Mutational analysis of a nanobody designed against an archaeal glyceraldehyde-3-phosphate dehydrogenase

The target was glyceraldehyde-3-phosphate dehydrogenase from Euryarchaeota, possibly a single domain of the enzyme, and the binder was a nanobody (VHH). All structures and binding changes described here were predicted by computation, not observed in experiments.

Target sequence: MLSVGVNGYGTIGKRVADAVVAQPDMELVGVAKTRPNYEAERAVKNGYPLYAAIEERAEKFDAAGIELAGLVEELVDEADVMVDATPSGIGAENKSLYDEYDTPALYQGGEDADLVDTSFNAVSYTHL

Starting binder sequence: EVQLVESGGGLVQAGGSLRLSCVASGITVSKQILAWYRQPPGNERDWVATIFPDRLSYADSVKGRFTVSRDNAKNTLYLQMNSLEPEDTATYYCWDLFKMIWGQGTLVTVSS

Co-folded model of the target and the binder:
């Protein structure tokens, strides 16, 4: 059983999370978001554990009535592999986070090809 | 455009072997999570095997008999099927988890 964390829950992050849940050999640990928006609410309503990607913003989720399972560092620490579905340019910063926990990462967001030479590259996405 | 094309299916006697191929375009197989599924006649699709960047996973019914691999130079995923049984008769599909795309399938028939 492979445990998977998804950083980002836009169009691609949702598709990846749903696909992970459908796989018999995988378990979704949770998804991470930076803001308490409609996408974050949808993740919780789908039953996915939600993690705050920016610690300083965690209280904003509580103020919006959105339940958090923890911070993104906890998600990364628990997962066997991360799928990064964050907007272009953010995946490179997240690489440092994943490397700190020695967690392999696959990049499905808008990660710049020059910054990710051994990981999955994804279709570029508009920033949110 | 992403495409997955399976081939290598056919008729084989019980105890025999086949190797299936899934040729990919529009993706790089070494940078994907890819899976084999099979659909027995009149039944649902069943998971067979998954290839991750750093590990492999198999359904219990095929462990020790089937081996998944890839050839990065040919952008191709393989399924080596040994010790085939009539219960392995199915249309075999490859699937890309991230793109949510199936191939058209290749039929494997195992006769007793």
């Amino acid at each position: 059983m492979l445990s998977v964390g998804v950083n980002g829950y836009g169009t691609i992050g949702k598709r990846v999370a749903d696909a992970v849940v459908a796989q018999p050999d995988m378990e979704l640990v949770g998804v991470a978001k930076t803001r308490p928006n409609y996408e974050a609410e949808r993740a919780v309503k789908n039953g996915y554990p939600l993690y705050a990607a920016i610690e300083e913003r965690a209280e904003k989720f509580d103020a919006a009535g959105i339940e958090l399972a923890g911070l993104v560092e906890e998600l990364v620490d628990e997962a066997d592999v991360m799928v990064d579905a964050t907007p272009s340019g953010i995946g490179a910063e997240n690489k440092s986070l994943y490397d700190e926990y020695d967690t392999p990462a696959l990049y499905q967001g808008g990660e710049d090809a020059d910054l990710v030479d051994t990981s999955f590259n994804a279709v570029s996405y508009t920033h949110l | 455009e992403v495409q997955l094309v399976e081939s290598g299916g056919g008729l084989v006697q019980a105890g025999g072997s086949l190797r299936l191929s899934c040729v990919a375009s529009g993706i790089t197989v070494s940078k994907q999570i890819l899976a084999w599924y099979r659909q027995p006649p009149g039944n649902e699709r069943d998971w067979v095997a998954t290839i991750f960047p750093d590990r492999l996973s198999y359904a219990d019914s095929v462990k020790g008999r089937f081996t998944v691999s890839r050839d990065n130079a040919k952008n191709t995923l393989y399924l080596q099927m040994n010790s085939l049984e009539p219960e392995d008769t199915a249309t075999y599909y490859c699937w890309d988890l991230f793109k949510m795309i199936w191939g058209q399938g290749t039929l494997v028939t195992v006769s007793s």

The site combined a helix bearing target residues Val16 and Ala19, a loop containing Gln23, Pro24 and Asp25, and hydrophobic strand residues including Leu2, Met26, Val83 and Leu106. The starting binder met it with all three complementarity-determining regions (CDRs) and with framework residues Tyr37 and Trp47. Residues were numbered sequentially along each chain, not by an antibody scheme. Each step mutated the running best, which was initially the starting design.

Step 1 introduced T28D in CDR1, where binder Thr28 had no stable contact with the target. The bottom line was a prediction of essentially unaffected binding. Asp28 found no steady partner either, so the added charge probably mattered little. The mutation was not retained.

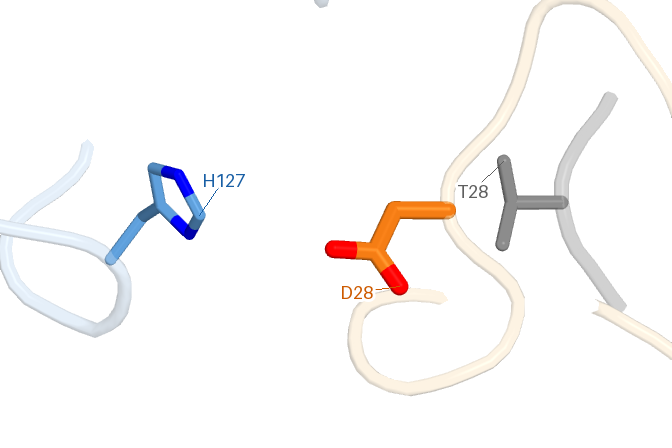
T28D is shown with target His127, the old side chain in gray, the new one in orange and the target in blue. Here and below, any dashes link polar atoms that lie close in one sampled model; the discussion ignores those that don't recur across predictions.

Step 2 introduced R55S in CDR2, where binder Arg55 rested against target Leu2. With this mutation in place, the binder was predicted to bind less well, and it was not kept. The variant could not be placed reliably on the target. Serine was plausibly too short to cover Leu2 as the long arginine side chain had.

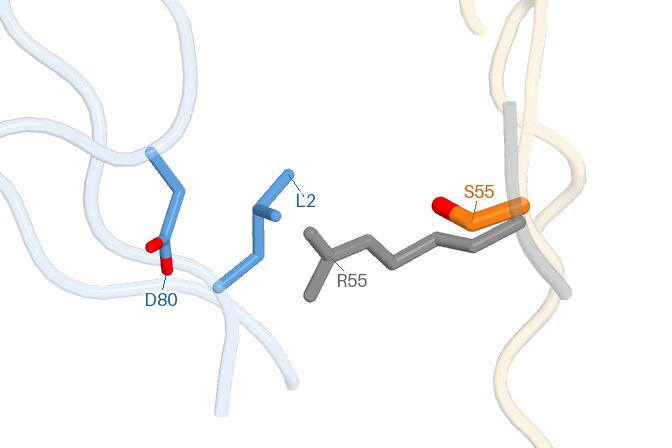
R55S is shown on the earlier design's pose, with target Leu2 and Asp80.

Step 3 introduced S30Q in CDR1, replacing a serine that did not consistently touch the target. The mutation was expected to leave affinity roughly intact. Although the pose shifted, the longer Gln30 also formed no lasting contact, which suggested that the position contributed little. The running best was unchanged.

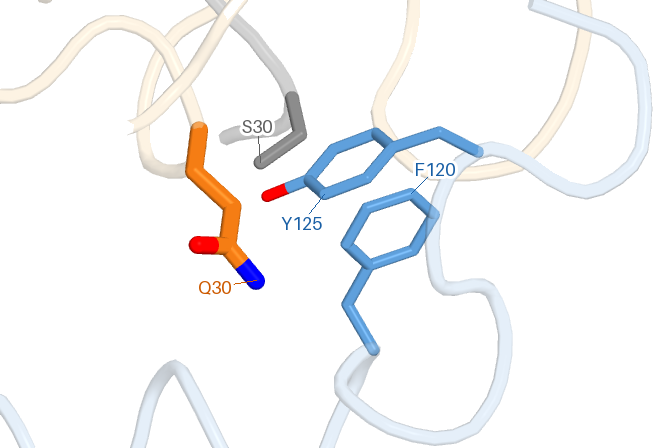
S30Q is shown with target Phe120 and Tyr125.

Step 4 introduced S57Y in CDR2, where binder Ser57 lay against target Asp25 and hydrogen-bonded to it. In terms of predicted binding, the variant was far inferior to the running best and was discarded. No dependable pose emerged. The long, rigid tyrosine may have fitted poorly beside the Asp25 loop, although no contacts were available to confirm this.

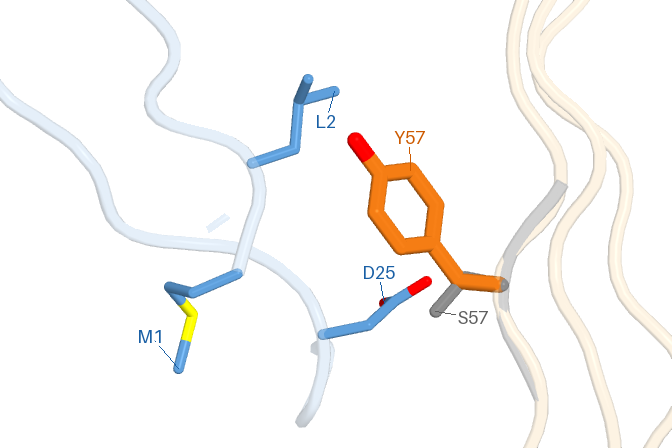
S57Y is shown on the earlier design's pose, with target Met1, Leu2 and Asp25.

Step 5 combined Q32F and A35S in the CDR1 region. Binder Gln32 had no stable target contact, and Ala35 only grazed target Gln23. The computed effect on binding was detrimental, and neither mutation was kept. The binding geometry became uncertain, and the old contacts did not explain the loss. Either change could have disturbed the binder's own structure.

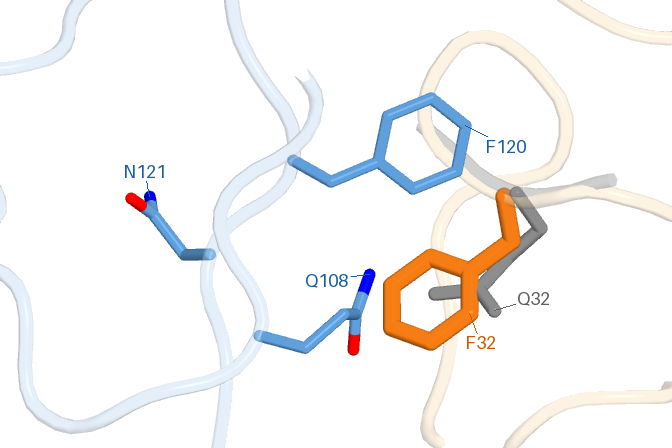
Q32F is shown on the earlier design's pose, with target Gln108, Phe120 and Asn121.

Step 6 combined R55Y in CDR2 with M100L in CDR3. Binder Arg55 had touched target Leu2, and Met100 had touched target Ala19. In silico, affinity improved greatly, and the variant became the running best. In a shifted pose, Tyr55 lay against target Met1 and Leu2 and hydrogen-bonded to Asp25, including its backbone, while Leu100 met target Arg15. Binder Phe52 moved from target Leu2 and Met26 to Val81 and Pro104, Tyr37 settled against target Gln23, and Ser57 lost its hydrogen bond to Asp25. Tyrosine seemed well suited here, offering a ring to the hydrophobic start of the target chain and a hydroxyl to the adjacent loop. The gain, however, could be assigned only to the pair.

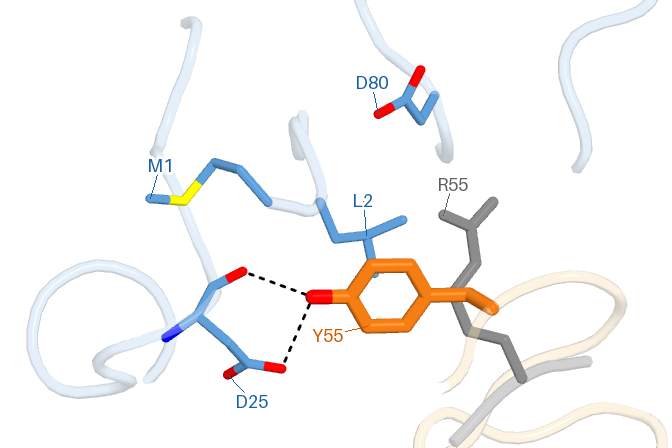
R55Y is shown with target Met1, Leu2, Asp25 and Asp80.

Step 7 introduced F98L in CDR3, where binder Phe98 contacted target Val16, Val83, Leu106, Tyr107 and Gln108. The net prediction was improved binding, and the variant became the running best. The pose shifted again. Leu98 kept Val83, Leu106 and Gln108 as neighbors, and its backbone formed a hydrogen bond to Gln108. Binder Phe52 regained target Leu2 but left Pro104, and Tyr55 lost target Met1. A smaller side chain may have let CDR3 sit more comfortably against the strands, even though it covered less of them.

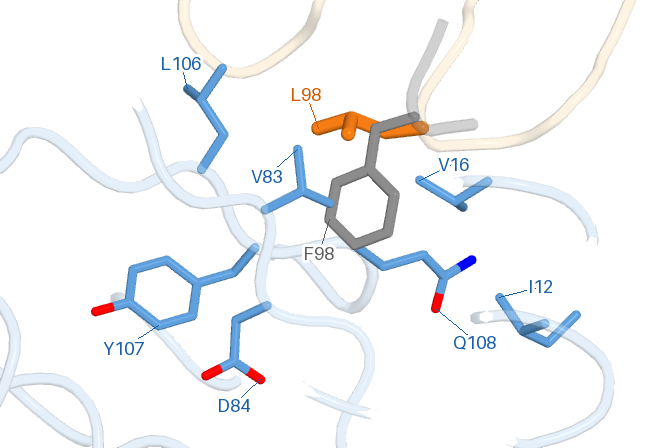
F98L is shown with target residues including Val16, Val83, Leu106, Tyr107 and Gln108.

Step 8 combined F52I in CDR2 with L98N in CDR3. Binder Phe52 touched target Leu2, Val81 and Leu106, while Leu98 touched Val83, Leu106 and Gln108. With both mutations in place, modelled binding was about the same, and the running best stood. Ile52 reached only Leu2, whereas Asn98 stayed on Val83 and hydrogen-bonded to the backbone of target Tyr107. The new polar bond may have offset the lost hydrophobic contact, or neither change may have mattered much.

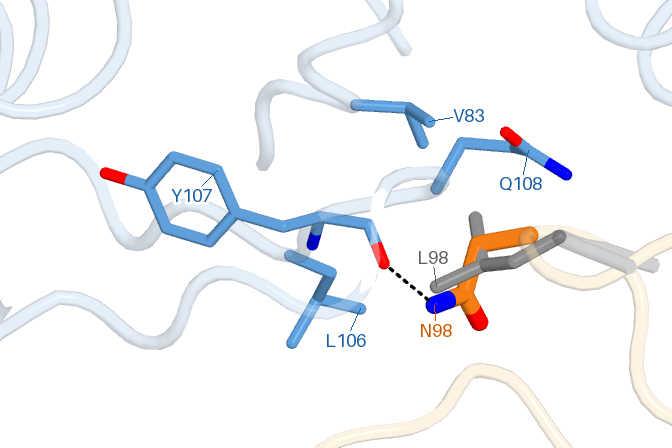
L98N is shown with target Val83, Leu106, Tyr107 and Gln108.

Step 9 introduced I33F in CDR1, where binder Ile33 lay against target Leu106. The mutation was expected to lower affinity sharply and was rejected. Phe33 nevertheless reached across target Leu2, Met26, Val81, Val83 and Leu106, so the contacts alone did not account for the result. The ring may have crowded a hydrophobic patch already shared by binder residues 52, 97 and 98.

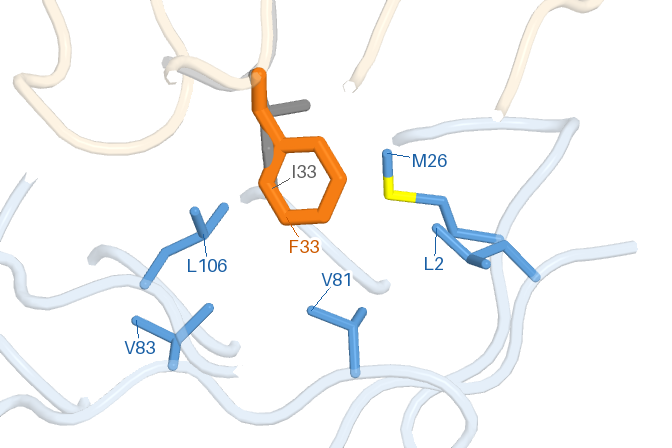
I33F is shown with target Leu2, Met26, Val81, Val83 and Leu106.

Step 10 combined P53R in CDR2 with L98S in CDR3. Binder Pro53 by then had no steady target contact, and Leu98 touched target Val83, Leu106 and Gln108, with a backbone hydrogen bond to the last. In terms of predicted binding, the variant was superior to the running best and replaced it. Arg53 lay against target Pro104, and Ser98 kept Val83 and Leu106 but not Gln108. Among the other binder residues, Ile33 gained target Val81, Trp47 gained Gln23, Phe52 exchanged Leu106 for Pro104, and Leu97 left Ala19 and Gln23. The reach of arginine and the small size of serine may both have helped, but their contributions were not separated.

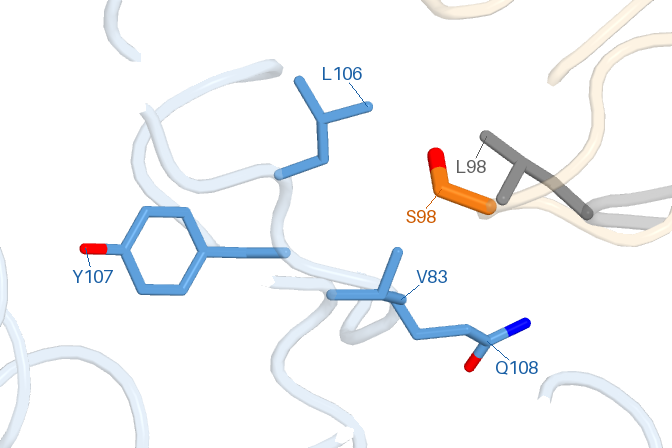
L98S is shown with target Val83, Leu106, Tyr107 and Gln108.

Step 11 combined F52D and S57G in CDR2. Binder Phe52 covered target Leu2, Val81 and Pro104, and Ser57 touched target Asp25. The computed effect was strongly detrimental, and the pair was dropped. The variant had no well-defined position on the target. Placing a carboxylate against a hydrophobic surface was probably costly, and glycine may have loosened the loop, but either could have dominated.

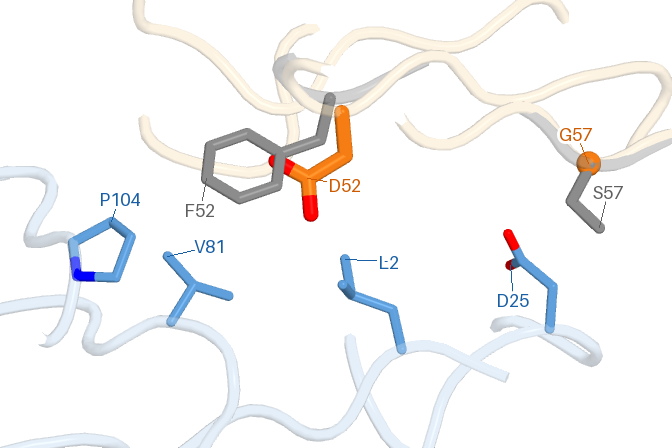
F52D and S57G are shown on the earlier design's pose, with target Leu2, Asp25, Val81 and Pro104.

Step 12 combined T28S in CDR1 with Y55W in CDR2. Binder Thr28 still lacked a stable contact, while Tyr55 touched target Met1 and Leu2 and hydrogen-bonded to Asp25. In silico, affinity was on par with the running best, which was retained. Ser28 stayed clear of the target, and Trp55 lay against Met1, Leu2 and Asp25 without the hydrogen bonding of tyrosine. Binder Ser57 recovered its bond to Asp25, and Trp47 lost target Gln23. Another large aromatic thus appeared acceptable at position 55, perhaps because Ser57 took over the polar role.

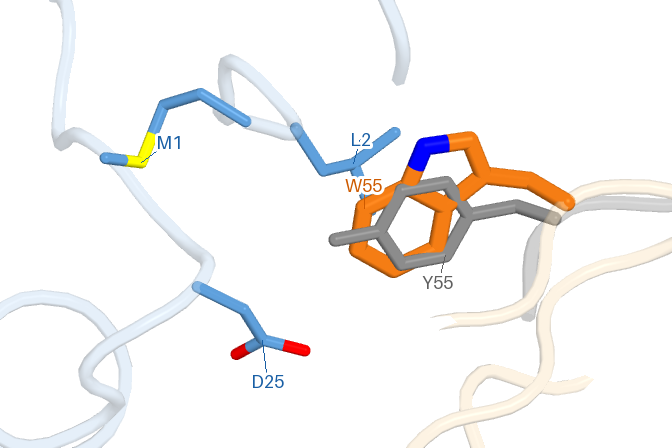
Y55W is shown with target Met1, Leu2 and Asp25.

Step 13 introduced L97Q in CDR3, where binder Leu97 sat against target Val20 and Met26. The overall prediction was much poorer binding, and the mutation was discarded. The binder adopted a different pose, with Gln97 touching target Leu106 instead. Leucine had probably anchored CDR3 in a nonpolar recess that offered little to a polar amide.

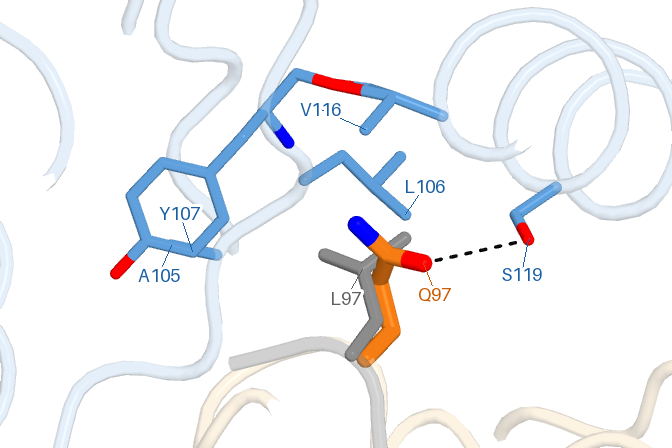
L97Q is shown with the old binder laid onto the new pose, near target Ala105, Leu106, Tyr107, Val116 and Ser119.

Step 14 combined R53G in CDR2 with L100K in CDR3. Binder Arg53 touched target Pro104, and Leu100 touched target Arg15 and Val16. With these mutations in place, the binder was predicted to bind far worse, and neither was kept. No reliable pose was obtained. Glycine removed the side chain that had reached Pro104, and lysine would have brought a positive charge close to Arg15, so both were plausible causes.

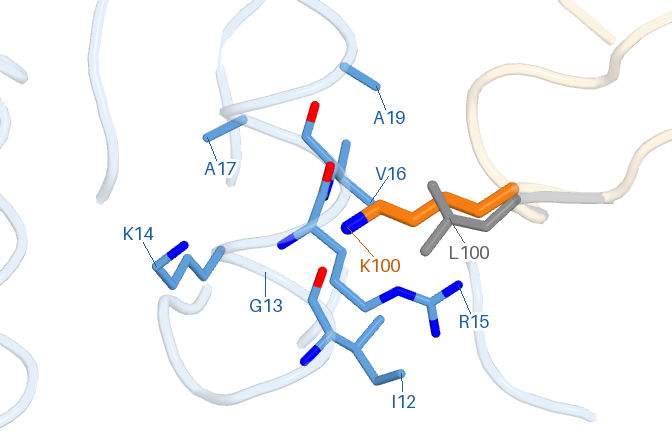
L100K is shown on the earlier design's pose, with target residues including Lys14, Arg15, Val16 and Ala19.

Step 15 combined K99E and L100D in CDR3. Binder Lys99 hydrogen-bonded to the backbone of target Tyr107, and Leu100 lay on target Arg15 and Val16. The pair was expected to lower affinity and was not retained. Glu99 bonded to the backbone of target Gly109 instead, and Asp100 touched Arg15 without a detected salt bridge, losing Val16. Binder Trp95 gained target Ala19 and Gln23, and Ser98 gained a backbone hydrogen bond to Arg15 but left Val83. Binder Trp47 and Thr50 lost their interactions with Gln23. An acid near Arg15 apparently did not make up for the lost nonpolar contact, although the change at position 99 may also have contributed.

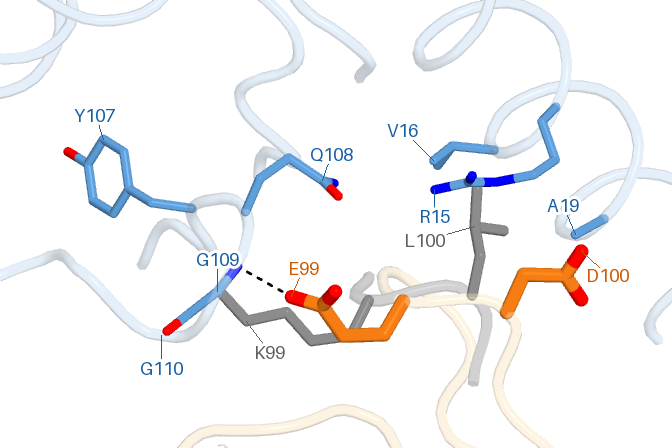
K99E and L100D are shown with target residues including Arg15, Val16, Tyr107 and Gly109.

Step 16 combined S57H in CDR2 with S98T in CDR3. Binder Ser57 touched target Asp25, and Ser98 touched target Val83 and Leu106. In terms of modelled binding, the variant was level with the running best, which stayed in place. His57 remained against Asp25, and Thr98 added target Tyr107 to the existing contacts. Position 57 could therefore accommodate a compact polar ring in this background, so the earlier tyrosine result did not imply that only serine would fit.

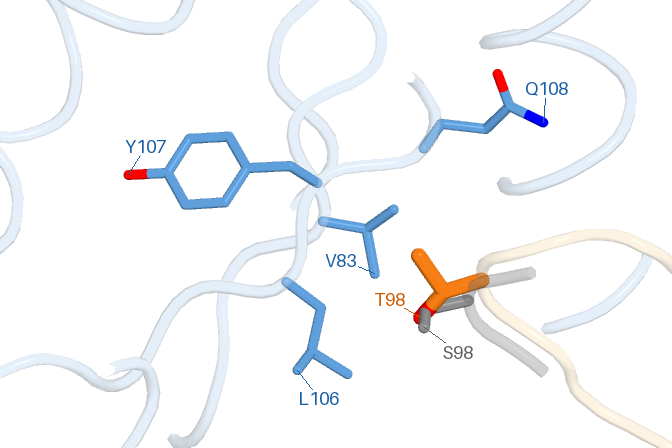
S98T is shown with target Val83, Leu106, Tyr107 and Gln108.

Step 17 introduced T50W in CDR2, where binder Thr50 hydrogen-bonded to target Gln23 and Asp25. The computed effect was about neutral, and the mutation was not adopted. Trp50 lay against target Leu2, Asp25 and Met26 and bonded to the backbone of Pro24. Binder Ser57 regained its bond to Asp25, and Trp95 and Leu97 reached target Ala19, but Ile33 lost Val81, and Tyr37 and Trp47 no longer lay against Gln23. The gains and losses appeared to cancel.

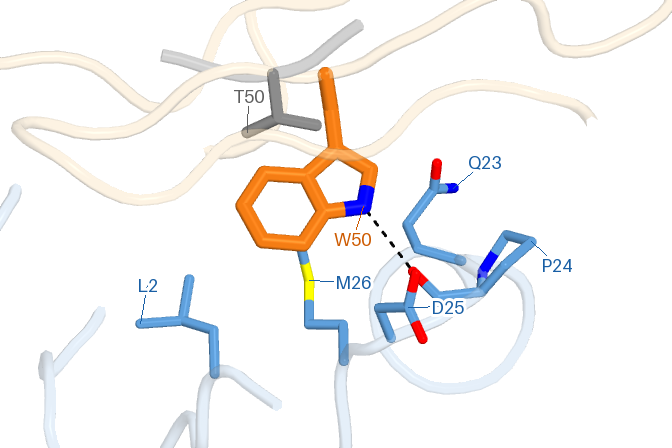
T50W is shown with target Leu2, Gln23, Pro24, Asp25 and Met26.

Step 18 combined G26K in CDR1 with S98T in CDR3. Binder Gly26 had no stable target contact, and Ser98 touched target Val83 and Leu106. In silico, affinity was comparable to that of the running best, and neither mutation was kept. Lys26 only brushed target Leu115, Thr98 again added Tyr107, and binder Leu97 gained target Ala19. Together with step 16, this suggested that serine and threonine were largely interchangeable at position 98.

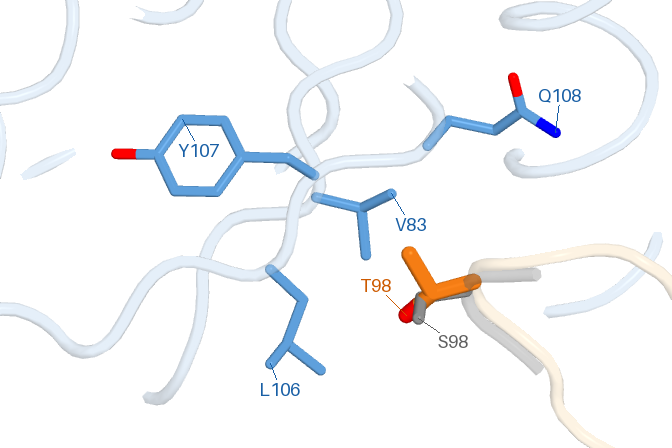
S98T is shown with target Val83, Leu106, Tyr107 and Gln108.

The best design overall was that of step 10, which differed from the start by P53R, R55Y, F98S and M100L. It was predicted to bind far better than the starting design, and its interface was modelled with confidence.

Final binder sequence: EVQLVESGGGLVQAGGSLRLSCVASGITVSKQILAWYRQPPGNERDWVATIFRDYLSYADSVKGRFTVSRDNAKNTLYLQMNSLEPEDTATYYCWDLSKLIWGQGTLVTVSS

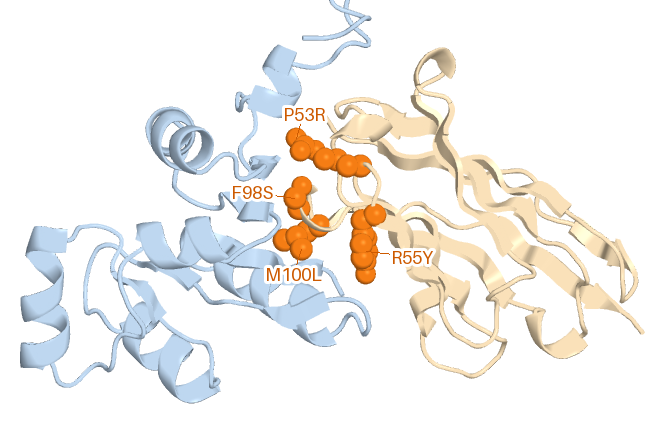
The whole final complex is shown with the target in pale blue, the binder in pale orange and the side chains that differ from the start as orange spheres.

Taken together, the predictions favored a hydrophobic center that was filled without crowding. Binder Leu97 served target Val20 and Met26, Ile33 served Val81 and Leu106, and Phe52 served Leu2, Val81 and Pro104, with isoleucine tolerated at 52 in a paired change. Position 98, over target Val83 and Leu106, did not need an aromatic ring: leucine was preferred to phenylalanine, and serine or threonine suited the final design. Around this center, the favored designs had a large aromatic at 55 against target Met1, Leu2 and Asp25, arginine at 53 against Pro104, lysine at 99 bonded to the Tyr107 backbone, and leucine at 100 against Arg15 and Val16, although this support came largely from paired mutations. Binder Tyr37, Trp47, Thr50 and Ser57 held the target loop from Gln23 to Asp25.

The predictions argued against glutamine at binder position 97, phenylalanine at 33, serine at 55 and tyrosine at 57. They also disfavored the variants with a charge at 52 or 100, each of which carried a second mutation, and the Q32F and A35S pair. The changes tried at positions 26, 28 and 30 made little difference, and additional contacts did not by themselves bring better predicted binding.